# A nanobody on the F65 and Y80 face of a RidA family protein

The target is a RidA family protein from Pseudomonadota.

Target sequence: MRVGNTVYLAAQTPVVPETNEVAEGGFEGQLHQTFRNLRAMAQACDCTLANVVQVTVYITDISKFGTMNSIMAEYFPQPYPARTTVGAASLARGTMVAIDAILALPD

Starting nanobody, with both chains numbered sequentially as shown: EVQLVESGGGLVRAGGSLRLSCAASLRSSFLGMDVAGWFRQDPGKEREFVAAILMGEDFTSYPDSVKGRFTISKDNARNAVYLQMNNLKPEDTAVYYCAVDAENPATGSWEIYWGQGTQVTVSS

This is the structural model for those sequences.
Amino acid sequence: MRVGNTVYLAAQTPVVPETNEVAEGGFEGQLHQTFRNLRAMAQACDCTLANVVQVTVYITDISKFGTMNSIMAEYFPQPYPARTTVGAASLARGTMVAIDAILALPD
Amino acid sequence: EVQLVESGGGLVRAGGSLRLSCAASLRSSFLGMDVAGWFRQDPGKEREFVAAILMGEDFTSYPDSVKGRFTISKDNARNAVYLQMNNLKPEDTAVYYCAVDAENPATGSWEIYWGQGTQVTVSS
């Protein structure tokens, strides 16, 4: 959804688009797939992850916060987007992570 | 940069209790902490996760080995995190480290900052 120069992406899940199955590899595999899905959504809006200014990370197990930081750095250039982390008792389909994003378009 | 000061460790008999404290001292323009936690380590072993809490809400995570015995809590006004350890066992003996995930405004990255550690020894 776009409002002026701001794009709001719906939360992306760790579902592999081609198979409609949750990505393998535990938290790490799911997080990688979620970022890939977010990148694809940005591209569909004629953007890249460099345009992301805010993410909200929904997570069921916060013990992995160091791993989250390392993987996030693989997808986003500096300066990294602002990040809010939200704990959830459960996520759809038993997934461990979901991420939504706000993008700013250059003017 | 974030500086962490742990306190509250010591020697206690099995079945006893200790309360660890971790105060975060922000000397630069950090935007705050996202996750705070406690880890422990025996000499020669990898650090073990003990507890974590989101600083923006009351969501917590614990491994099964400490659930029901340990409680993590926070005081956001003081940038402080606490670990209440009840029913301590000899296997809880370790150096306990406070850790926080905080945004470094100089780089824009989220980084893990560690304290120096506080010794907890549980005698049988």

The structures and effects described here are computed by a prediction model, not measured, and real binding may differ.

## CDR2 and CDR3 around I62, F65 and Y80

The first round combined two edits in CDR2 with one in CDR3: E57I/T60G/S109M. Together they were predicted to render the binder less potent at binding the target than the starting design, which remained the incumbent. In that design, E57 hydrogen-bonded to the backbone of the target's G87, T60 lightly touched I62, and S109 rested against Y80. None of the three replacements settled into a dependable position in the model. Isoleucine cannot make the side-chain hydrogen bond that E57 made, which may have contributed, but the round does not separate the three edits.

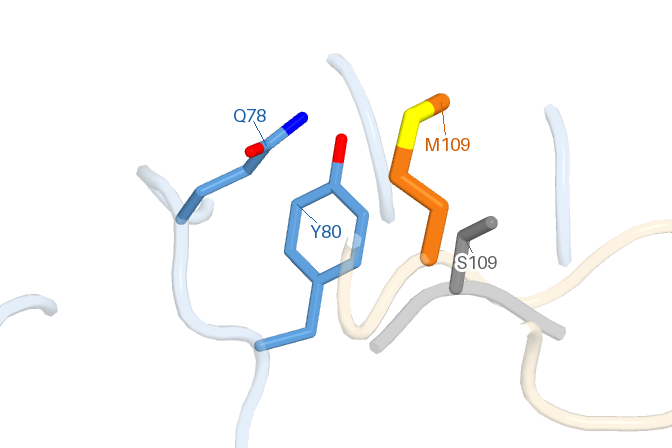
Close-up of S109M near the target's Q78 and Y80, with the old side chain in gray, the new one in orange and the target's residues in blue. In every panel, a dashed line is a polar contact in that particular model; the discussion ignores those that don't recur across predictions.

The second round again joined CDR2 to CDR3, with S61G/S109D/I112N. If these edits were engineered into the binder, the target would be expected to find it a looser partner, and the starting design stayed in place. Binder S61 had hydrogen-bonded to the backbone of the target's I62, S109 had leaned on Y80, and I112 had packed against F65 and G66. The model gave no reliable placement for any of the new residues. Asparagine is a polar substitute for a greasy side chain beside F65, a plausible part of the loss, though the other two edits may share it.

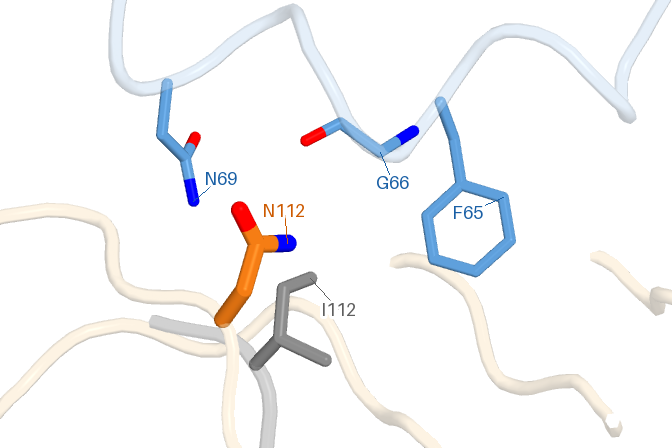
Close-up of I112N beside the target's F65, G66 and N69.

Round three made one edit in CDR1 and two in CDR3: V35I/E103W/I112V. After these edits the binder likely binds tighter, by prediction, and the triple variant became the incumbent. V35 had packed on the target's F65; I35 reached both F65 and I62. E103 had made no steady contact, while W103 lightly touched Y80. V112 kept its packing on F65 but gave up I112's contact with G66. The extra bulk of isoleucine in CDR1 may have helped cover this nonpolar patch, but the gain belongs to the set and cannot be assigned to one member.

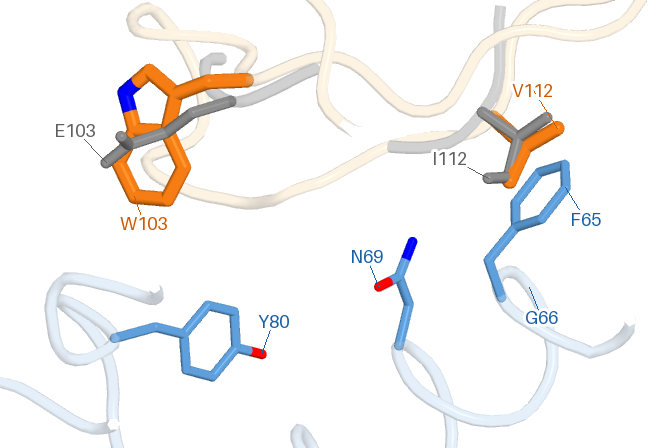
Close-up of I112V and E103W, with the target's F65, G66, N69 and Y80.

## The middle of CDR2 and the tip of CDR3

The next round tested a single CDR2 edit, L54N. Effect on affinity, as predicted: strongly detrimental. The incumbent was kept. L54 had packed on the target's I62, T85 and V86, a largely nonpolar surface. N54 had no trustworthy position in the model. Asparagine is shorter and polar, so it probably could not replace the nonpolar contact that leucine supplied.

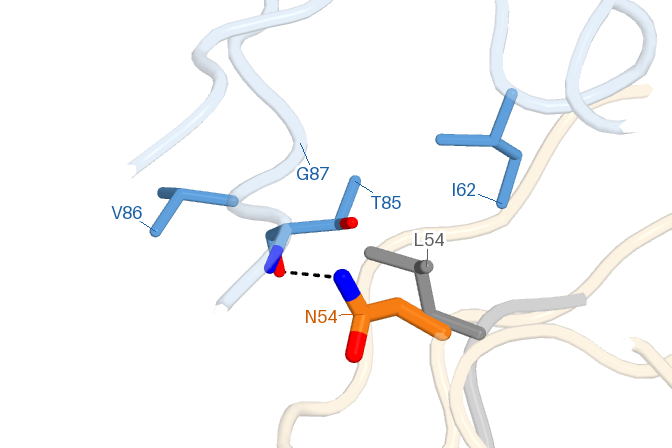
Close-up of L54N near the target's I62, T85, V86 and G87.

Round five moved to the tip of CDR3 with G108R. In comparison to the incumbent, the binder carrying this edit showed essentially no change in predicted affinity for the target, and it was not carried forward. G108 had only grazed Y80. R108 grazed Y80 and Q78, so the much longer side chain gained little contact. That light touch is consistent with the flat result.

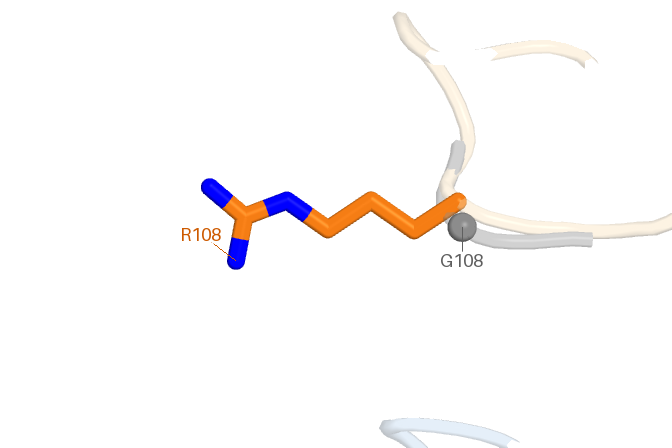
Close-up of G108R, with no target residue near enough to be drawn.

Round six placed an acid in CDR2 with S61D. Predicted binding after this edit was worse than that of the incumbent, which stayed as it was. Binder S61 had hydrogen-bonded to the side chain of the target's own D61 and to the backbone of I62. The new aspartate packed on I62 but sat close to the target's D61, and both hydrogen bonds were gone. Elsewhere, S109 gained a hydrogen bond to Q78, while I35 lost its packing on I62 and F59 its packing on T60. Repulsion between two negative charges is a likely contributor.

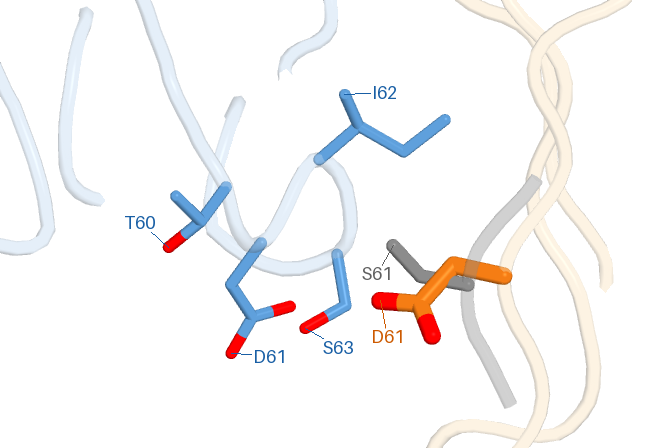
Close-up of S61D facing the target's T60, D61, I62 and S63.

Round seven trimmed the CDR3 tip with S109G. The edit was predicted to render the binder neither more nor less potent at binding the target, and the incumbent was retained. S109 had packed on Y80, whereas G109 made only slight contact with it. The serine's small contact therefore appears to have been worth little in this setting.

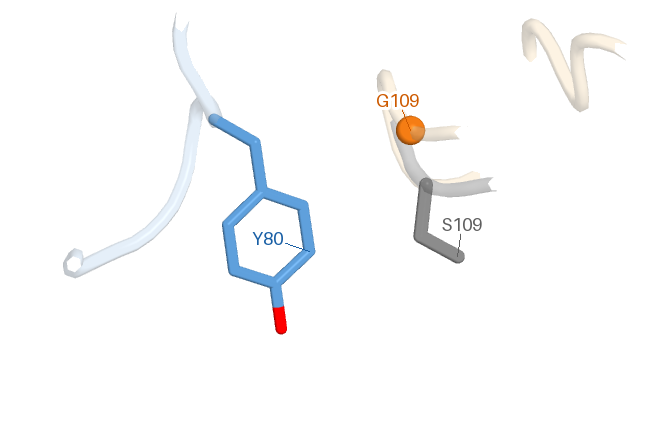
Close-up of S109G beside the target's Y80.

Round eight joined a CDR2 edit to two in CDR3: E57Q/P105S/G108R. If these are engineered into the binder, the target should find it a tighter partner, according to the prediction, and all three edits were carried forward. Q57 kept E57's hydrogen bond to the backbone of the target's G87 and also packed on that residue. Position 105 had no steady target contact before or after. R108 now packed on P79, where G108 had only brushed Y80. Since G108R alone had made little difference on the same background, the gain probably depended on E57Q, P105S or the combination.

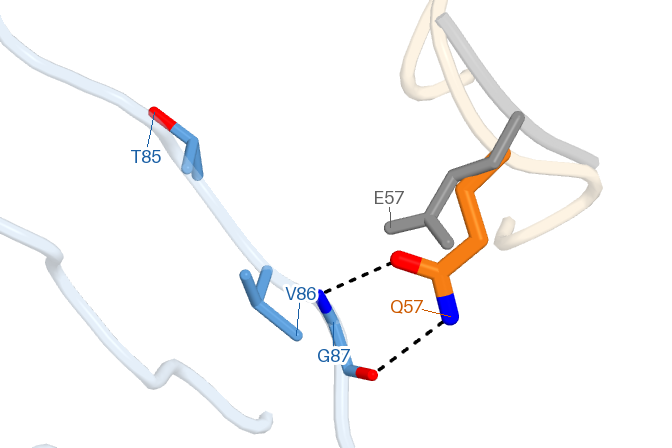
Close-up of E57Q near the target's T85, V86 and G87.

Round nine returned to the CDR3 tip with S109F. After this edit the binder likely binds tighter, as modelled, and F109 entered the incumbent. S109 had packed on Y80 alone; F109 packed on Y80, N69 and M72. The change came with losses, as S61 gave up its hydrogen bond to the target's D61 and R108 its packing on P79. The larger aromatic side chain probably made up for these by covering more of the target's surface, including the ring of Y80.

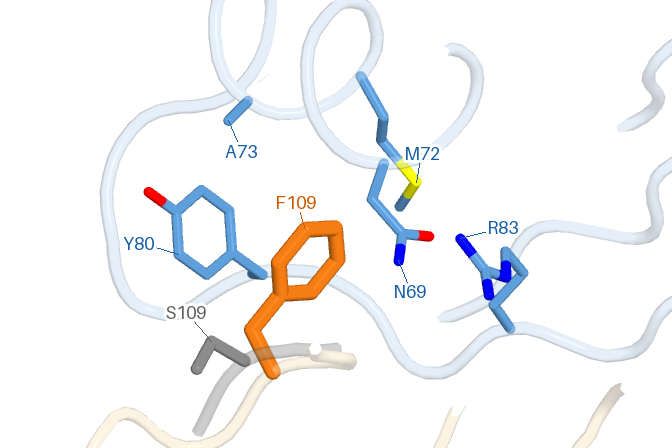
Close-up of S109F among the target's N69, M72, A73, Y80 and R83.

## D34, A52 and the end of CDR3

Round ten changed a charged CDR1 residue with D34H. Effect on affinity: detrimental, by prediction, so D34 was kept. The aspartate had formed a salt bridge with the target's R83 and a hydrogen bond to T85. H34 retained the hydrogen bond and packed on T85, but the salt bridge was lost. Losing a negative charge opposite an arginine is the likely reason, since the other contact survived.

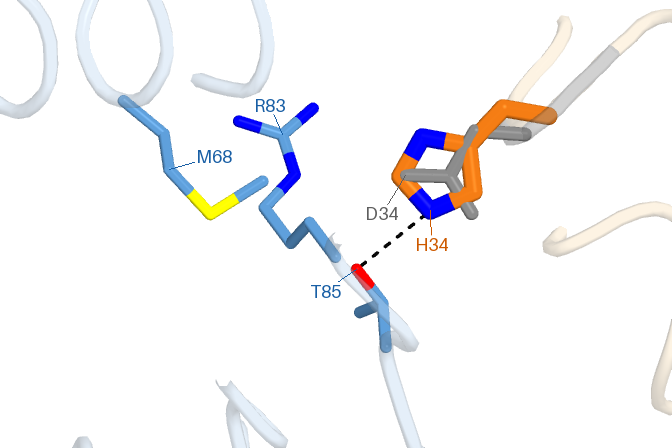
Close-up of D34H near the target's M68, R83 and T85.

Round eleven enlarged a small CDR2 residue with A52Y. In comparison to the incumbent, the binder carrying this edit showed a large predicted loss of affinity for the target, and A52 remained. Alanine had packed neatly on I62. The model found no convincing position for the tyrosine. A bulky ring may simply not fit where a methyl group had sat against the target.

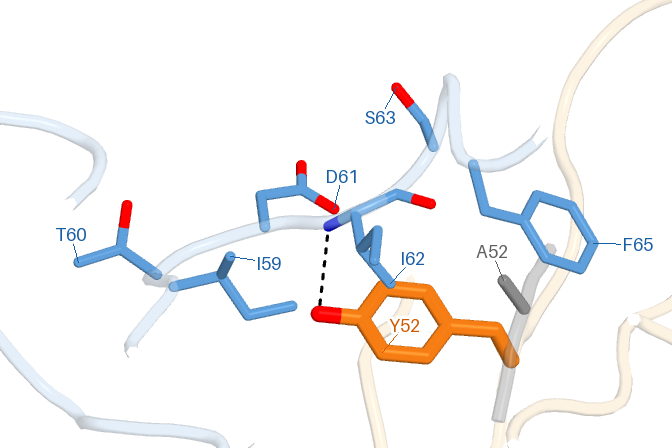
Close-up of A52Y among the target's I59, T60, D61, I62, S63 and F65.

Round twelve reversed a charge near the end of CDR3 with E111K. Predicted binding after this edit was better than that of the incumbent, and K111 was carried forward. Both E111 and K111 did no more than graze the target's N69. Other contacts shifted: L54 gained I62 and lost V86, S61 regained its hydrogen bond to the target's D61, and W103 packed on Y80, while F109 lost N69 and M72. The direct contacts of position 111 do not explain the gain.

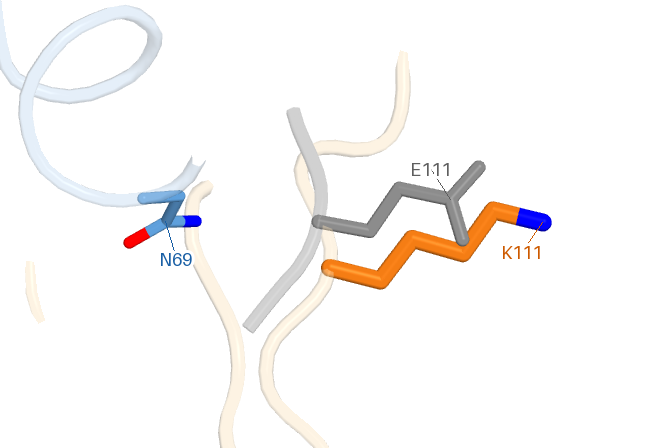
Close-up of E111K beside the target's N69.

Round thirteen came back to CDR2 with A52K. This edit was predicted to render the binder far less potent at binding the target, and the incumbent held. A52 had again packed on I62, and the lysine could not be placed with any assurance. Like tyrosine, lysine is much larger than alanine, so crowding is a reasonable inference for both.

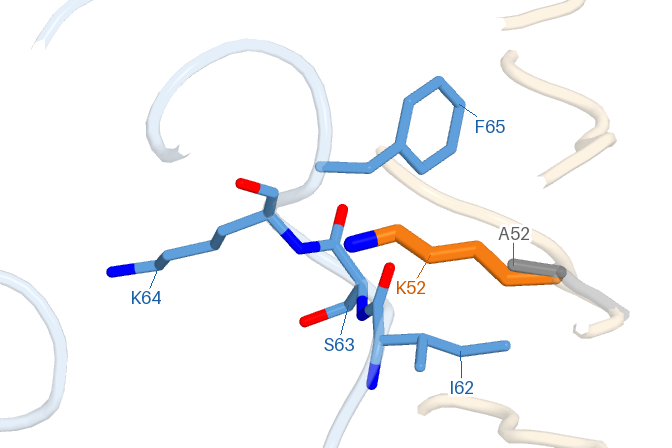
A52K laid onto the earlier design's pose, near the target's I62, S63, K64 and F65.

## The CDR1 and CDR2 core, and the reach of CDR3

Round fourteen enlarged the CDR1 residue with I35F. If this edit is engineered into the binder, the target will, by prediction, find it a looser partner, and I35 stayed. Isoleucine had packed on I62 and F65; phenylalanine kept both and added M68 and T85. A52 also gained packing on F65, L54 on V86 and F109 on N69. Yet L54 lost I62, A99 lost F65 and W103 lost Y80. The larger ring may have gained its own contacts at the expense of its neighbors' fit.

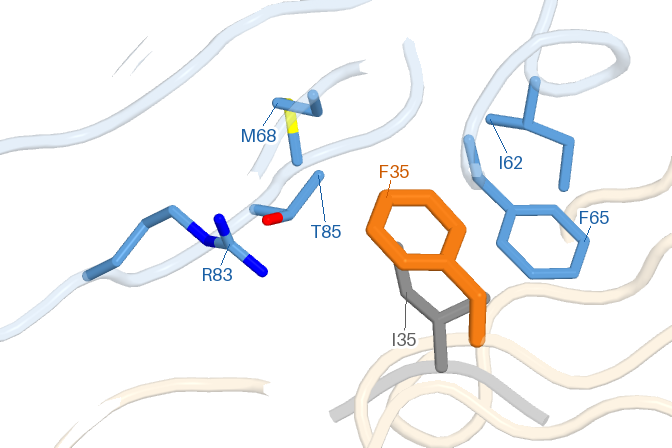
Close-up of I35F with the target's I62, F65, M68, R83 and T85.

Round fifteen spread three edits over the three loops: G37S/S61T/R108S. After these edits the binder likely binds much more loosely, as modelled, and none was kept. S37 packed on F65, which G37 had only skimmed. T61 lost S61's hydrogen bonds to the target's D61 and the backbone of I62. R108 had packed on P79 and hydrogen-bonded to Y80's backbone through both its side chain and its own backbone; S108 merely skimmed Y80. L54 gained V86 and F109 gained N69, but A99 lost F65 and W103 lost Y80 and P81. The lost hydrogen bonds may account for some of the drop, although the edits cannot be separated.

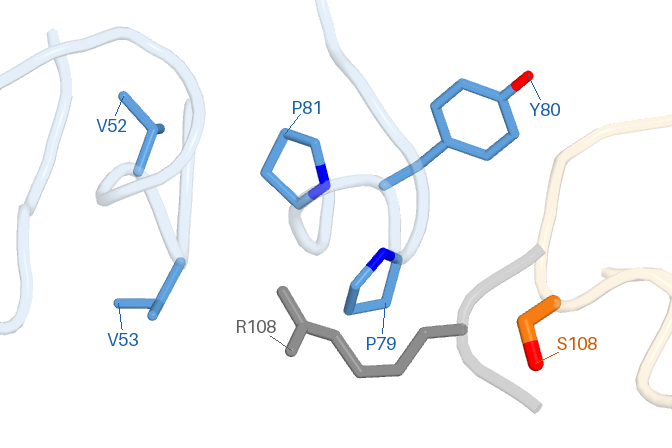
Close-up of R108S near the target's V52, V53, P79, Y80 and P81.

Round sixteen put polar residues in all three loops with I35T/L54H/F109D. Effect on affinity: strongly detrimental, by prediction, and the incumbent was unchanged. T35 still packed on I62 and F65. H54 exchanged leucine's packing on I62 and T85 for a hydrogen bond to T85's backbone. D109 scarcely met Q78 and Y80, where F109 had packed. D34 also lost its salt bridge with R83, and S61 its hydrogen bond to I62's backbone. Lost nonpolar contact at positions 54 and 109 is a likely factor, but the shares are unknown.

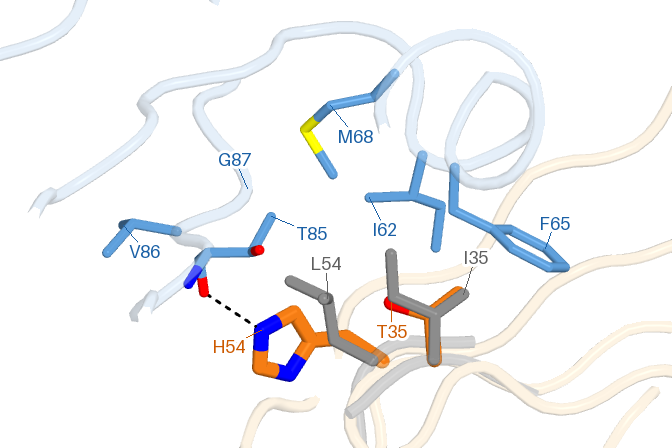
Close-up of L54H and I35T among the target's I62, F65, M68, T85, V86 and G87.

Round seventeen combined I35M in CDR1 with two CDR3 edits, R108V/W110H. In comparison to the incumbent, the binder carrying all three showed a predicted loss of affinity for the target, and it was set aside. M35 kept the packing on I62 and F65. V108 packed on Q78 but lost arginine's contacts with P79 and Y80. W110 had packed on Y80 and R83 and hydrogen-bonded to P81's backbone; H110 packed on N69 instead. A52, L54 and D101 picked up contacts with F65, V86 and the backbone of G66, while S61 lost its hydrogen bond to the target's D61 and W103 its packing on P81 and A82. The smaller side chains at 108 and 110 may have weakened the CDR3 contact, but no single edit can be blamed.

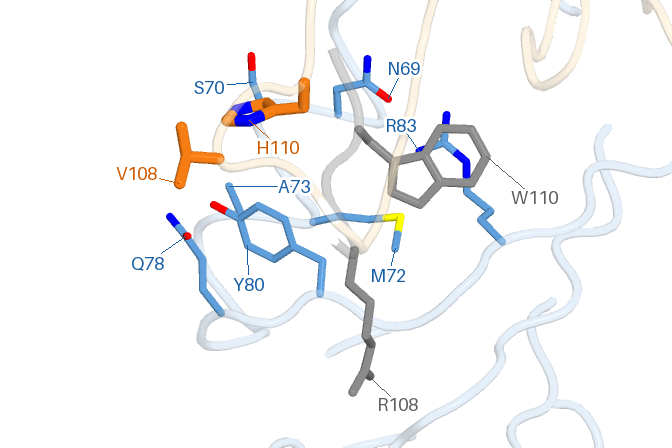
Close-up of W110H and R108V near the target's N69, S70, M72, A73, Q78, Y80 and R83.

Round eighteen made two CDR1 edits and one in CDR3: S29P/D34E/R108G. Predicted binding after these edits was worse than that of the incumbent, which was kept. Position 29 had no steady contact with the target either way. E34 preserved the salt bridge with R83 and the hydrogen bond to T85, and added packing on T85. G108 only skimmed Y80, giving up arginine's packing on P79 and its hydrogen bonds to Y80. F109 gained N69 and M72, but A99 lost F65 and W103 lost Y80 and P81. The missing arginine side chain is the clearest local loss, though the result belongs to all three edits.

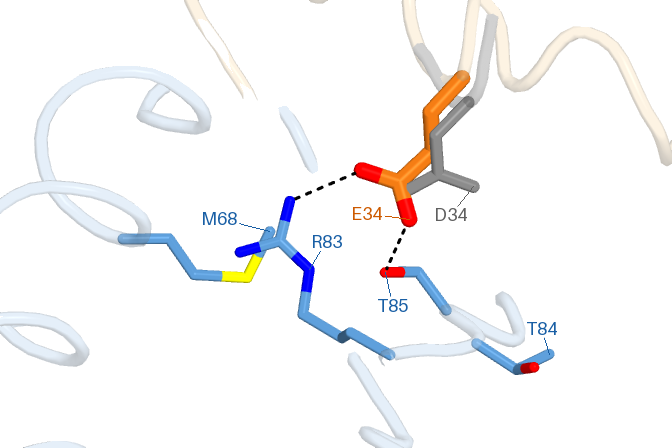
Close-up of D34E with the target's M68, R83, T84 and T85.

Round nineteen returned to the middle of CDR2 with L54Q. This edit was predicted to render the binder far less potent at binding the target, and L54 stayed. Leucine had packed on I62 and T85. Glutamine instead hydrogen-bonded to the backbones of T85 and G87, while Q57 lost both its hydrogen bond to G87 and its packing there, and F59 lost T60. V112 gained packing on N69. The new polar contacts apparently did not repay the lost nonpolar packing.

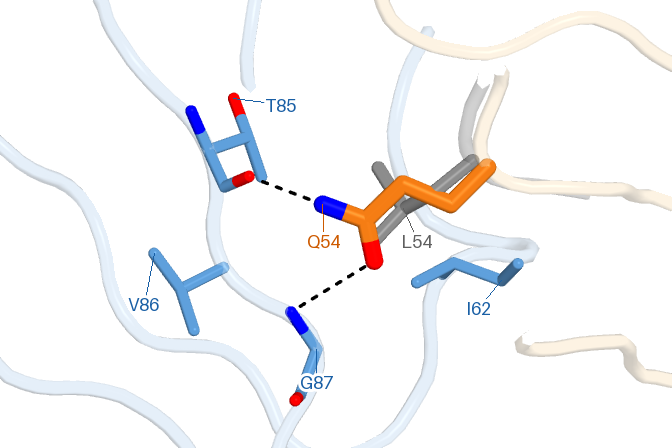
Close-up of L54Q near the target's I62, T85, V86 and G87.

The overall best was therefore the incumbent from round twelve, predicted to bind far better than the starting design. It carries V35I, E57Q, E103W, P105S, G108R, S109F, E111K and I112V.

Final sequence: EVQLVESGGGLVRAGGSLRLSCAASLRSSFLGMDIAGWFRQDPGKEREFVAAILMGQDFTSYPDSVKGRFTISKDNARNAVYLQMNNLKPEDTAVYYCAVDAWNSATRFWKVYWGQGTQVTVSS

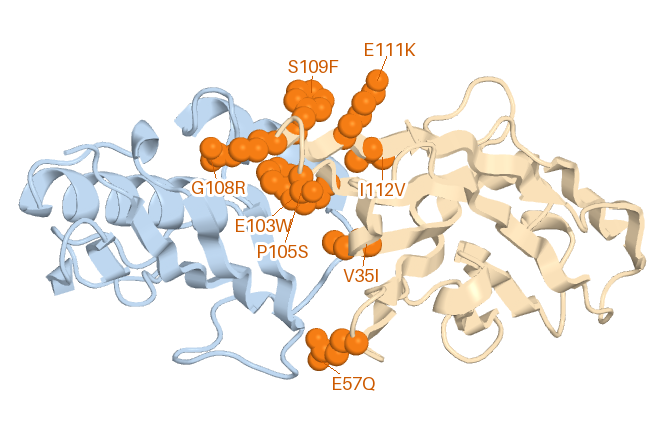
The whole final complex, with the target in pale blue, the binder in pale orange and the side chains that differ from the start as orange spheres.

## What this target wants from a binder

The predictions favor a nonpolar CDR2 center against the target's I62 and T85. Leucine at 54 is the clearest requirement: asparagine and glutamine each cost a great deal alone, even though glutamine made new hydrogen bonds. Position 52 favors a small residue, since both tyrosine and lysine were strongly unfavorable. At 61, serine suits the polar edge formed by the target's D61 and the backbone of I62, and an acid there is best avoided. Glutamine at 57 can bond to G87's backbone, though its benefit was seen only in company.

In CDR1, an acid at 34 suits R83. Histidine was worse, while glutamate kept the contacts but was tested only alongside other edits. Isoleucine at 35 fits against I62 and F65; phenylalanine was worse despite touching more of the target, and threonine and methionine remain unresolved.

In CDR3, the predictions favor a broad aromatic side chain at 109 near Y80, where serine and glycine were about equal and phenylalanine was better. Arginine at 108 can reach P79 and Y80, but its value seems to depend on the surrounding design. Tryptophans at 103 and 110 cover the stretch from Y80 to R83, and a small nonpolar residue at 112 packs on F65, though no round isolated these three positions. Lysine at 111 was favored over glutamate for reasons the contacts do not show.

Overall, the predictions favor nonpolar side chains that fit I62 and F65, aromatic cover near Y80, and an acid facing R83. They warn against polar replacements at 54, bulk at 52 and negative charge beside the target's D61.